The target is Immunity protein 50 from Streptomyces, possibly a single domain of it: MRDNYLRFPGFENVSLEDSYVLDIAVHPGVLTLKIDLLLLPGHPEYRDPLLGERACFRQATVVFSSVRDLHWAGQSVIKSAIDASGSVDFGSVDSLTRLDDSFKIEGDWGEINLRSDTPSLSIDPAPTT

The starting antibody Fv, with residues numbered sequentially along each chain: VH: QVQLQESGPGLVKPSETLSLTCTVSGFSVDYLSWHWVRQAPGKGLEWLGVIRMGGKTFYNTPFTSRLTISVDTSKNQFSLKLSSVTAADTAVYYCARTLSLVIDHWGQGTLVTVSS VL: EIVLTQSPDFQSVTPKEKVTITCRASQSVSFNLHWYQQKPDQSPKLLIKHADTLESGIPSRFSGSGSGTDFTLTINSLEAEDAATYYCQQSDRKSWTFGQGTKLEIK

A model of the two together, with the target as the first chain:
Amino acid sequence: MRDNYLRFPGFENVSLEDSYVLDIAVHPGVLTLKIDLLLLPGHPEYRDPLLGERACFRQATVVFSSVRDLHWAGQSVIKSAIDASGSVDFGSVDSLTRLDDSFKIEGDWGEINLRSDTPSLSIDPAPTT
Amino acid sequence: QVQLQESGPGLVKPSETLSLTCTVSGFSVDYLSWHWVRQAPGKGLEWLGVIRMGGKTFYNTPFTSRLTISVDTSKNQFSLKLSSVTAADTAVYYCARTLSLVIDHWGQGTLVTVSS
Amino acid sequence: EIVLTQSPDFQSVTPKEKVTITCRASQSVSFNLHWYQQKPDQSPKLLIKHADTLESGIPSRFSGSGSGTDFTLTINSLEAEDAATYYCQQSDRKSWTFGQGTKLEIK
């Protein structure tokens, strides 16, 4: 049975589809997504938007560990765009789903399929006033 | 308090373009995703399309050649244009906001009749 | 395209009774199935999100269950104010679809 990331421990009350992907990094055994993450009311770190803010966004990192069988359809297009211009707009995470230990992540960068541990979500410390 | 309100002509002639605007208050149209859904009289709900944060659009397949959804940030509005309308496009049109792939706010709806 | 088929199309029900409405998807939509209530001359309202999660402010007599292709909306003790049309909707694909609706009437 495939399920959505909202069922993963630590992913309660966030919206990846409404967030901005800042970077995607592939290393031996690890996949990391850096995200400007939308927090929803009910998240332990949620705070009402400050003056001038419209929503609660926090810098965060999604980490897949014990990664194997990683396949990134569309990766060569992303590498070519970075080589040509030095950067690329990643957009959002259109979906993140799990079937047993297999994960599928979709976005403007294509589709990543991998087997791994359930990813963790780490939210950066809030800036001090 | 987030509120969505549709506005536009209630009568459109066949072959012309249906044009509607959704005015958003209490939240910025620049964030989250904004949808149009319609309901023909006595019929069910039909999803038309979405404009996502950042401006990317997805349209329901039957409408891909006729539908345009756009955002006007300065007025905090998003809009729908549906070209080449026929009587089959007569419906109540709803604008809507999604959060986490769920519609959590709907406009009040506006009836558009396509008739000579 | 994913077709959502609701059952029944219409049901006349007595207050305080338990009501069950089903939604069947033509392909698996995992848990990305949501339920909306639409009262006459009103906009739809979200009831249940992600198959089984009750939206804030919705009475606890409403509940949802299911996953994959078969989903159920339950009203455990029907109130007169629950007379409405109920729609399921999937968001598992980029192209969203609604079920055809189930109309509940009192009596």
């Amino acid at each position: 049975m495939r399920d959505n990331y909202l069922r993963f421990p630590g992913f309660e009350n966030v919206s990846l589809e409404d967030s901005y992907v800042l970077d995607i990094a592939v290393h031996p055994g690890v996949l990391t997504l850096k995200i400007d993450l939308l927090l929803l009311p009910g998240h332990p770190e949620y705070r009402d938007p400050l003056l001038g803010e419209r929503a609660c966004f926090r810098q965060a990192t999604v980490v897949f560990s014990s990664v194997r069988d990683l396949h990134w359809a569309g990766q060569s297009v992303i590498k070519s765009a970075i080589d040509a211009s030095g950067s690329v707009d990643f957009g959002s995470v259109d979906s993140l789903t799990r079937l047993d230990d297999s994960f599928k992540i979709e976005g403007d960068w294509g589709e990543i399929n991998l087997r791994s541990d359930t990813p963790s979500l780490s939210i950066d410390p809030a800036p001090t006033t | 308090q987030v509120q969505l309100q549709e506005s536009g002509p209630g009568l459109v002639k066949p072959s012309e373009t249906l044009s509607l605007t959704c005015t958003v208050s209490g939240f910025s149209v620049d964030y989250l995703s904004w949808h149009w859904v319609r309901q023909a009289p006595g019929k069910g709900l039909e999803w038309l399309g979405v404009i996502r944060m950042g401006g990317k659009t997805f349209y329901n397949t039957p409408f891909t050649s006729r539908l345009t959804i756009s955002v006007d940030t300065s007025k905090n509005q998003f809009s729908l244009k549906l070209s080449s309308v026929t009587a089959a496009d007569t419906a109540v049109y709803y604008c809507a906001r999604t959060l986490s792939l769920v519609i959590d706010h709907w406009g009040q709806g506006t009836l558009v009749t396509v008739s000579s | 395209e994913i077709v959502l088929t609701q059952s029944p199309d219409f049901q006349s029900v007595t207050p305080k009774e338990k009501v069950t409405i089903t939604c069947r998807a033509s392909q698996s939509v995992s848990f990305n199935l949501h339920w909306y209530q639409q009262k006459p001359d009103q906009s739809p309202k979200l009831l249940i999100k992600h198959a089984d999660t009750l939206e804030s402010g919705i009475p606890s007599r409403f509940s949802g269950s299911g996953s994959g292709t078969d989903f159920t909306l339950t009203i455990n003790s029907l109130e007169a104010e629950d007379a409405a049309t109920y729609y399921c909707q999937q968001s598992d694909r980029k192209s969203w679809t609604f079920g055809q609706g189930t109309k509940l009437e009192i009596k």

All structures and outcomes here were computed rather than measured, with binding changes reflecting how a structure prediction model rated each variant's interface.

The first step changed heavy-chain glycine 54 to threonine in CDR-H2, and the variant came out ahead in the prediction. Glycine had made no lasting contact, whereas threonine rested against target Tyr20 and Gly91. A small side chain probably filled space that glycine had left empty. This variant became the running best.

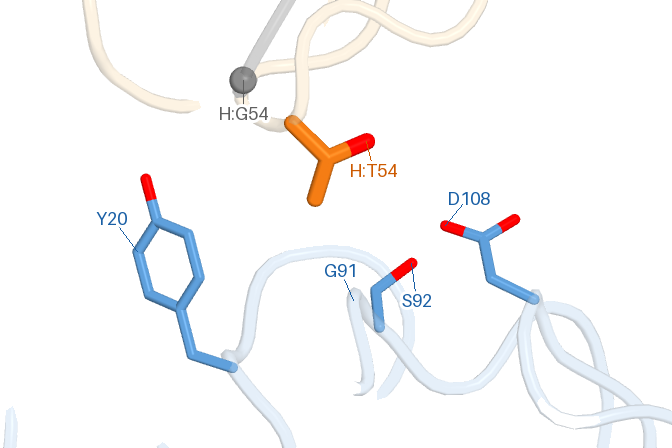
Heavy-chain glycine 54 to threonine near target Tyr20 and Gly91, with the old residue gray, the new one orange and target residues blue. The close-ups each come from a single predicted structure, whose polar contacts are dashed; the text goes by what most predictions agree on, which may be fewer bonds.

Mutating heavy-chain leucine 99 to tyrosine in CDR-H3 was predicted to be harmful, so leucine stayed. Both residues touched target Leu40, and tyrosine also reached target Pro41. Elsewhere, heavy-chain Ser33 gained a hydrogen bond to target Asp18, but light-chain His50 lost contact with target Leu6. The larger ring may have shifted the fit of the neighboring loops.

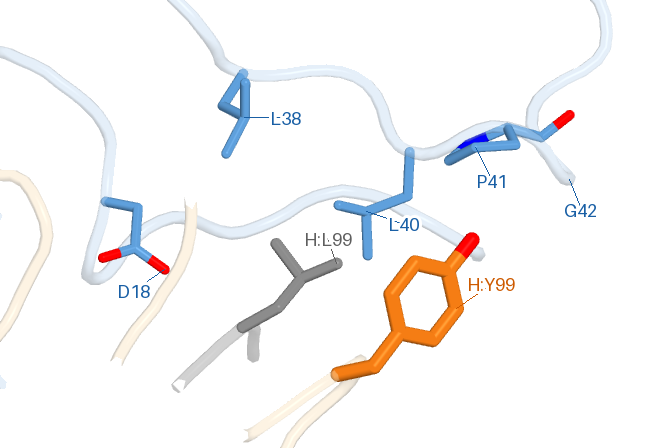
Heavy-chain leucine 99 to tyrosine, beside target Leu40 and Pro41.

The next step combined heavy-chain serine 33 to histidine in CDR-H1 with heavy-chain leucine 99 to lysine. The pair underperformed badly in silico and was dropped. Serine had grazed target Asp18 and leucine had lain against target Leu40, but the variant could not be placed reliably, leaving its contacts unknown. Crowding and a charge beside a hydrophobic residue were both plausible causes.

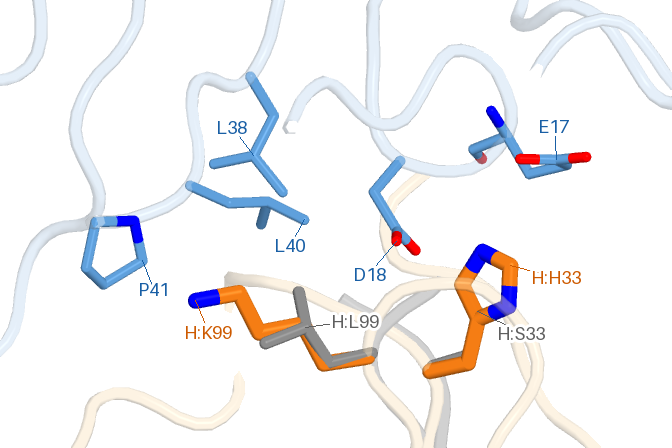
Heavy-chain serine 33 to histidine and leucine 99 to lysine, overlaid on the earlier pose near target Asp18 and Leu40.

With heavy-chain methionine 53 to histidine and phenylalanine 58 to tyrosine, both in CDR-H2, the design was predicted to bind far better. Methionine had touched target Asp18, Ser19, Tyr20 and Phe57. Histidine sat against target Asp18 and Tyr20 and hydrogen-bonded to the target backbone at Asp18 and Ser19. Tyrosine, with its added hydroxyl, turned a marginal contact with target Asp94 into a hydrogen bond.

Heavy-chain Arg52 also gained hydrogen bonds to target Ser92 and the backbone of target Glu17, while heavy-chain Thr54 and Lys56 lost packing against target Tyr20 and Asp108, respectively. The richer polar network may have helped, although neither mutation could be credited alone. Both entered the running best.

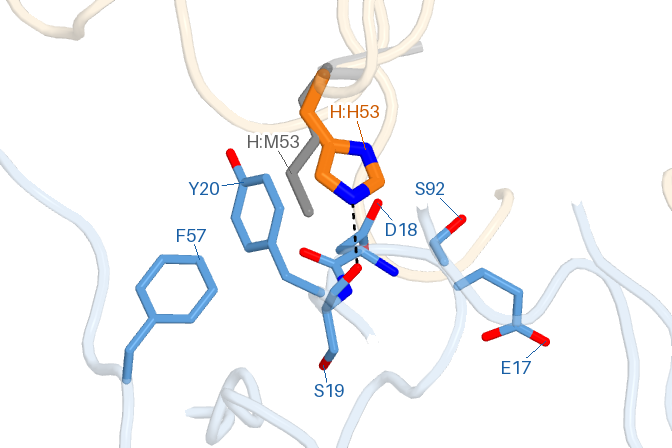
Heavy-chain methionine 53 to histidine, among target Asp18, Ser19, Tyr20 and Phe57.

Heavy-chain leucine 101 to histidine in CDR-H3, together with light-chain lysine 94 to asparagine in CDR-L3, came out behind in the prediction and was not kept. Histidine preserved leucine's contact with target Glu17, and heavy-chain Ser100 gained a hydrogen bond to target Ser15. Neutral asparagine, however, only brushed target Asp94, where lysine had formed a salt bridge. The lost charge pair was a possible cause, though this step did not isolate it.

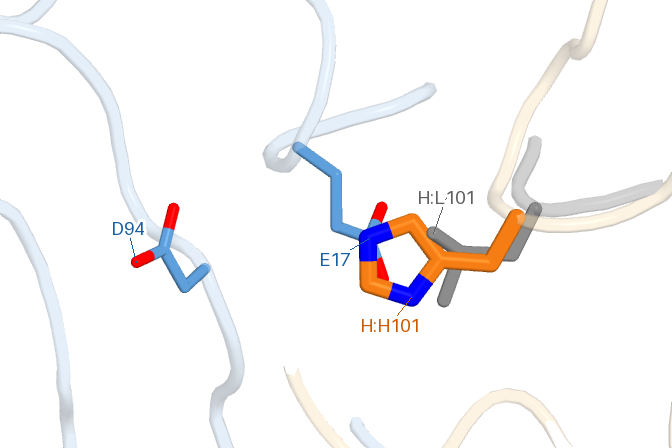
Heavy-chain leucine 101 to histidine, with target Glu17 and Asp94.

Pairing heavy-chain histidine 53 to aspartate with light-chain phenylalanine 31 to arginine in CDR-L1 was predicted to be very harmful, and both were discarded. The antibody adopted a different pose. Aspartate formed a salt bridge with target Lys104 in place of histidine's contacts with target Asp18, Ser19 and Tyr20. Arginine found no stable partner, whereas phenylalanine had leaned on target Arg7. In the old pose, each new charge would probably have faced a like charge.

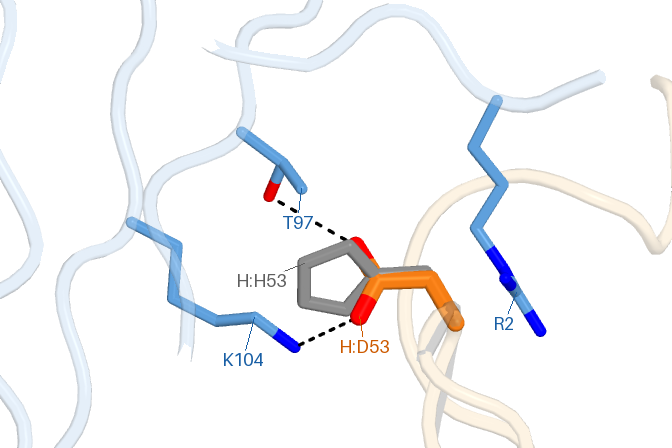
Heavy-chain histidine 53 to aspartate, with the old binder overlaid on the new pose near target Arg2, Thr97 and Lys104.

Changing heavy-chain lysine 56 to arginine in CDR-H2 left predicted binding about the same. Each residue formed a salt bridge with target Asp108, suggesting that either positive side chain could serve. The running best kept lysine.

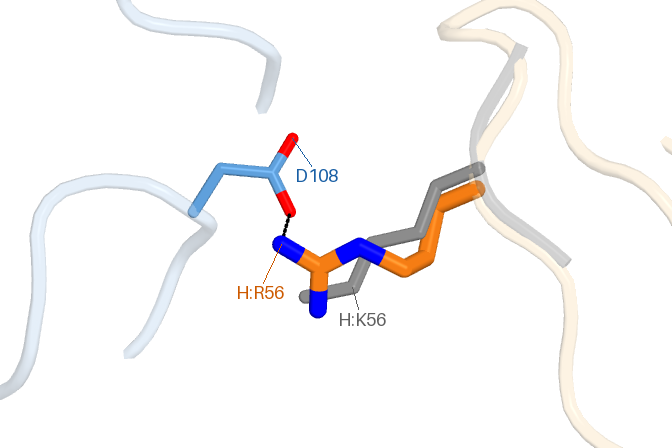
Heavy-chain lysine 56 to arginine, opposite target Asp108.

A variant carrying heavy-chain tyrosine 31 to isoleucine in CDR-H1 and heavy-chain threonine 54 to asparagine underperformed in silico and was set aside. Isoleucine retained tyrosine's contacts with target Arg54 and Phe57 and added target Ala55. Asparagine exchanged threonine's contact with target Gly91 for hydrogen bonds to target Ser92 and Asp108. Heavy-chain Ser28 and Asp30 also engaged target Arg54, while heavy-chain His53 lost its hydrogen bond to the backbone of target Asp18. With so much gained, the contacts did not readily explain the decline.

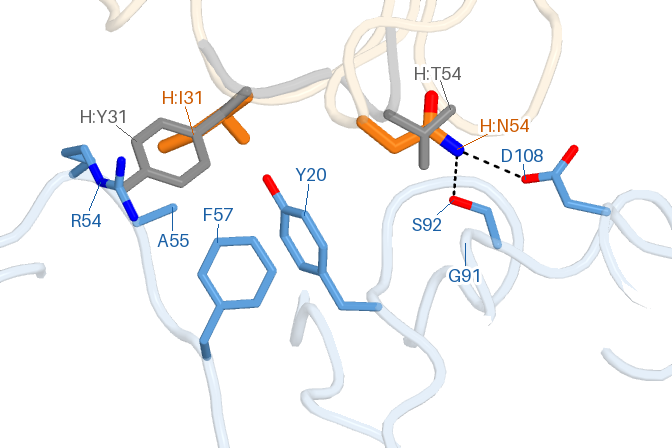
Heavy-chain tyrosine 31 to isoleucine and threonine 54 to asparagine, near target Arg54, Phe57, Gly91 and Ser92.

Heavy-chain histidine 53 to phenylalanine outperformed the running best in silico and was carried forward. Phenylalanine gave up histidine's hydrogen bonds to the target backbone, stayed against target Asp18 and Tyr20, and added target Ser92, which lost its hydrogen bond to heavy-chain Arg52. Heavy-chain Tyr31 now touched target Asp18 and hydrogen-bonded to its backbone, and heavy-chain Asp30 formed a salt bridge with target Arg54. The ring's fit and the adjustments around it apparently outweighed the lost bonds.

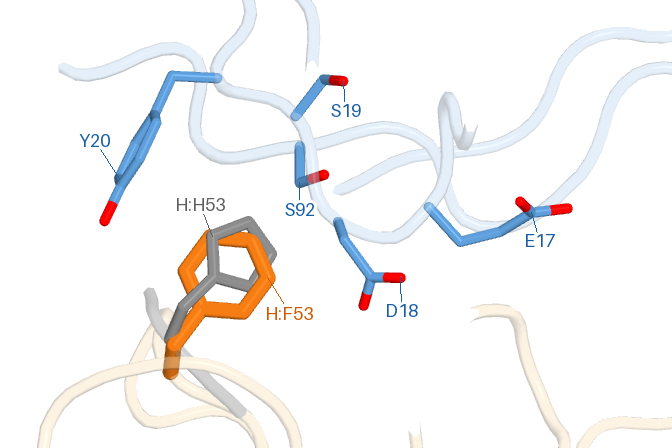
Heavy-chain histidine 53 to phenylalanine, beside target Asp18, Tyr20 and Ser92.

After light-chain serine 30 to isoleucine in CDR-L1 and light-chain lysine 94 to arginine, the design was predicted to bind worse, and neither was retained. Isoleucine pressed against target Arg2 and Asp3, which serine had only skimmed. Arginine formed a salt bridge with target Asp94, whereas lysine in the running best paired with target Glu106. Despite gains at heavy-chain Arg52 and Phe53, heavy-chain Asp30 and Tyr31 lost their new links to target Arg54 and Asp18, so the cost may have arisen away from the mutations.

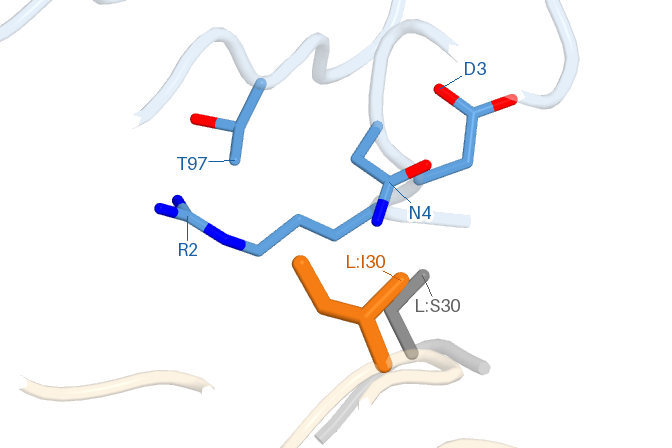
Light-chain serine 30 to isoleucine, near target Arg2, Asp3 and Asn4.

Heavy-chain arginine 52 to lysine and phenylalanine 53 to histidine, neighbors in CDR-H2, together fell behind in the prediction and were rejected. Lysine kept the salt bridge to target Asp94 but hydrogen-bonded to target Ser92 instead of the backbone of target Glu17. Histidine recovered its bonds to the target backbone, while heavy-chain Asp30 and Tyr31 let go of target Arg54 and Asp18. Given the earlier direct comparison of the two rings, histidine was the likelier cause.

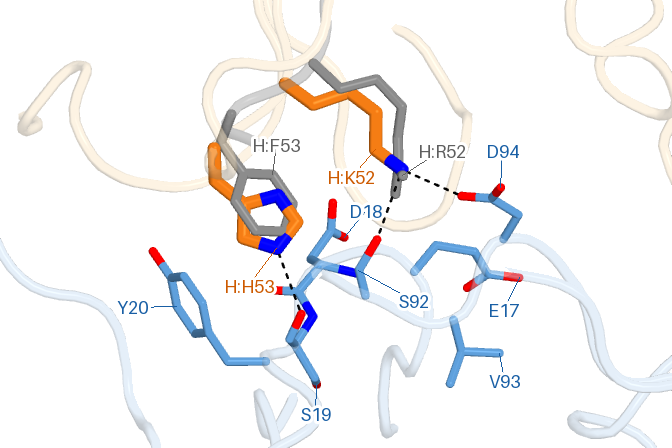
Heavy-chain arginine 52 to lysine and phenylalanine 53 to histidine, with target Glu17, Asp18, Tyr20 and Asp94.

The mutation of heavy-chain serine 100 to glutamine in CDR-H3 gave a design predicted to bind far worse, so serine remained. The residue's backbone still hydrogen-bonded to target Asp18, and glutamine additionally touched target Leu6, Ser15 and Leu40 and bonded to the backbone of target Val14. Yet heavy-chain Asp30 and Tyr31 again lost their links to target Arg54 and Asp18. Accommodating the longer side chain may have strained the wider interface, even as it added local contacts.

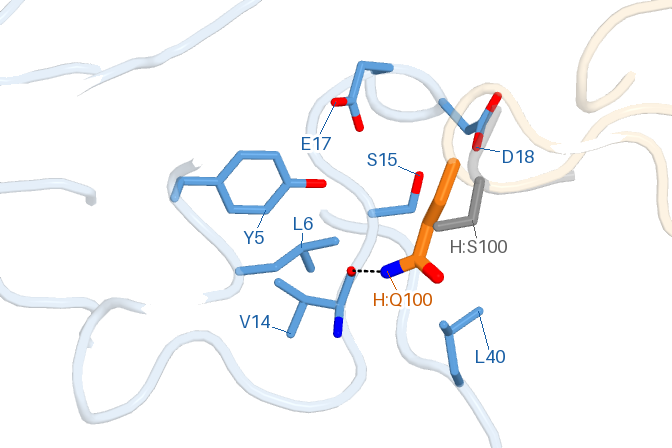
Heavy-chain serine 100 to glutamine, among target Leu6, Val14, Ser15, Asp18 and Leu40.

Heavy-chain lysine 56 to arginine, now tried alongside heavy-chain Phe53, was predicted to be harmless but brought no gain and was not adopted. Lysine had formed salt bridges with target Asp94 and Asp108, and arginine held only the latter. Light-chain Asp52 and Lys94 also lost their bridges to target Arg7 and Glu106, suggesting that some charge pairs were dispensable.

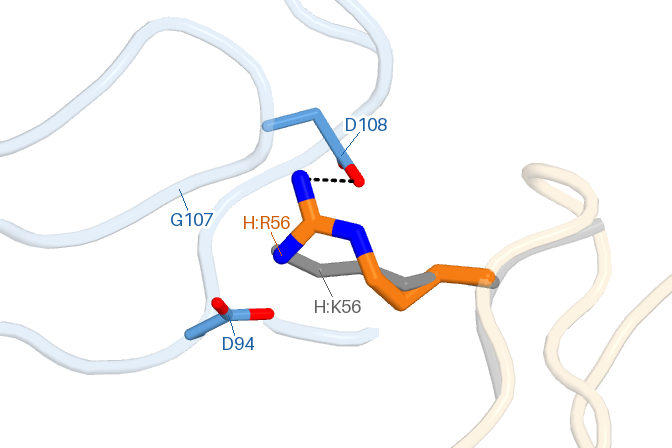
Heavy-chain lysine 56 to arginine, near target Asp94, Gly107 and Asp108.

Changing heavy-chain phenylalanine 53 to valine put the design far behind in the prediction, and phenylalanine stayed. Valine touched target Tyr20 and hydrogen-bonded to it through its own backbone, but no longer reached target Asp18 or Ser92. Heavy-chain Tyr31 and Lys56 also lost hold of target Asp18 and Asp94, respectively. Hydrophobicity alone seemed insufficient, probably because a short, branched side chain could not span the surface that a ring covered.

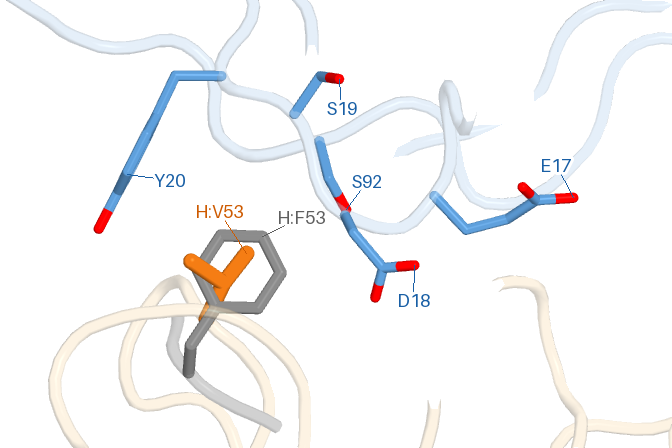
Heavy-chain phenylalanine 53 to valine, beside target Asp18, Tyr20 and Ser92.

Heavy-chain serine 28 to proline in CDR-H1 came out about level in the prediction. Proline settled against target Arg54, which serine had scarcely reached, but the closer contact apparently added little. The running best was unchanged.

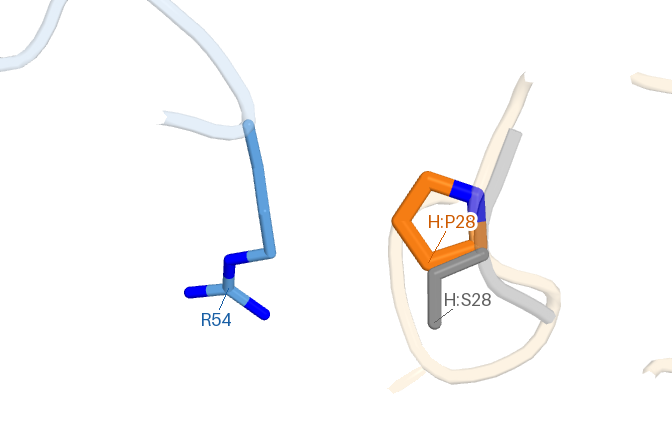
Heavy-chain serine 28 to proline, next to target Arg54.

On its own, heavy-chain arginine 52 to lysine was predicted to be harmless, though without a gain it was not kept. The salt bridge to target Asp94 survived, while the hydrogen bond to the backbone of target Glu17 disappeared. Charge thus seemed the more important feature, which strengthened the case against histidine in the earlier pairing.

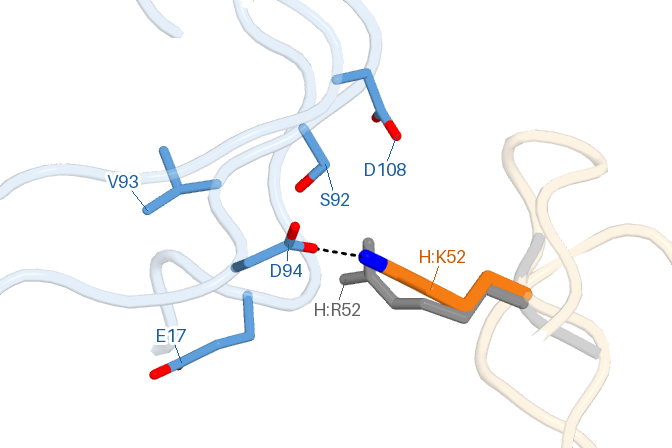
Heavy-chain arginine 52 to lysine, with target Glu17, Ser92 and Asp94.

Light-chain serine 30 to isoleucine, tried alone, performed much like the running best in silico and was left out. Serine's faint contacts gave way to packing against target Arg2, Asp3 and Thr97, and light-chain Phe31 and Asn32 gained contacts with target Asn4. Meanwhile, heavy-chain Lys56 and light-chain Lys94 lost salt bridges to target Asp94 and Glu106. The neutral result pointed to light-chain lysine 94 to arginine, alone or in combination, as the source of that earlier pair's decline.

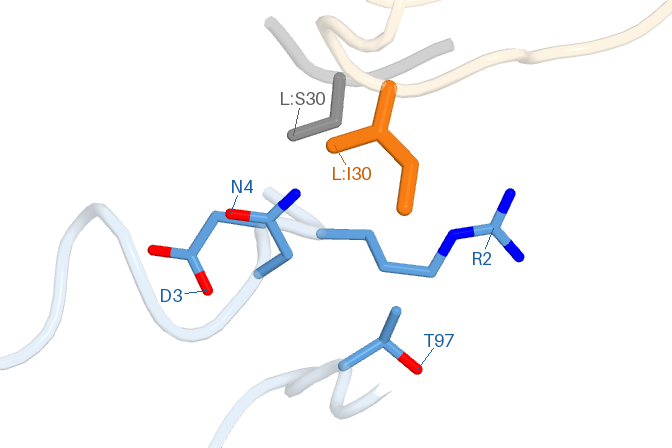
Light-chain serine 30 to isoleucine, near target Arg2, Asp3, Asn4 and Thr97.

The overall best design carried heavy-chain methionine 53 to phenylalanine, glycine 54 to threonine and phenylalanine 58 to tyrosine, all in CDR-H2. It was predicted to bind far better than the start, with a confidently modelled interface.

Its sequence: VH: QVQLQESGPGLVKPSETLSLTCTVSGFSVDYLSWHWVRQAPGKGLEWLGVIRFTGKTYYNTPFTSRLTISVDTSKNQFSLKLSSVTAADTAVYYCARTLSLVIDHWGQGTLVTVSS VL: EIVLTQSPDFQSVTPKEKVTITCRASQSVSFNLHWYQQKPDQSPKLLIKHADTLESGIPSRFSGSGSGTDFTLTINSLEAEDAATYYCQQSDRKSWTFGQGTKLEIK

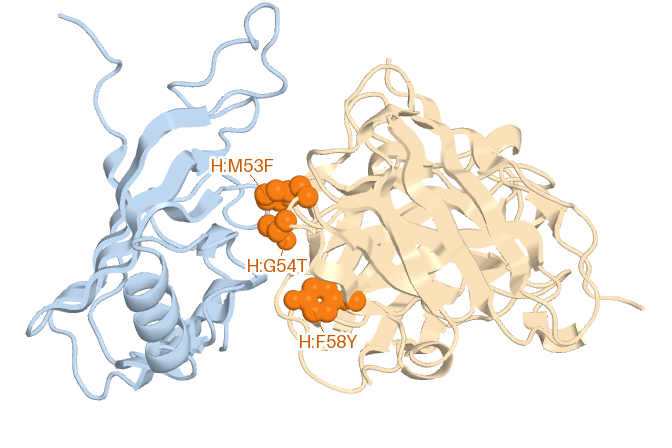
The whole final complex, with the target pale blue, the binder pale orange and side chains that differ from the start as orange spheres.

Against this target, the predictions most clearly favored an aromatic ring at heavy-chain position 53, lying against target Asp18, Tyr20 and Ser92. Phenylalanine did better there than histidine and far better than valine. They also favored threonine over glycine at heavy-chain position 54, beside target Gly91. Heavy-chain Tyr58 supplied a hydrogen bond to target Asp94, although its benefit was never isolated. Positive side chains at heavy-chain positions 52 and 56 met target Asp94 and Asp108, with lysine and arginine serving about equally.

Around this core, the predictions favored keeping a small serine at heavy-chain position 100, by target Asp18, and leucine at heavy-chain position 99, against target Leu40. Evidence from paired mutations, and therefore less certain, supported retaining heavy-chain Tyr31, Ser33 and Leu101 and light-chain Phe31 and Lys94. The changes to avoid were added bulk at heavy-chain positions 99 and 100, loss of the ring at heavy-chain position 53, and probably like charges facing target Asp18 or Arg7. Extra contacts at a mutated residue were a poor guide to predicted binding unless the rest of the interface was weighed with them.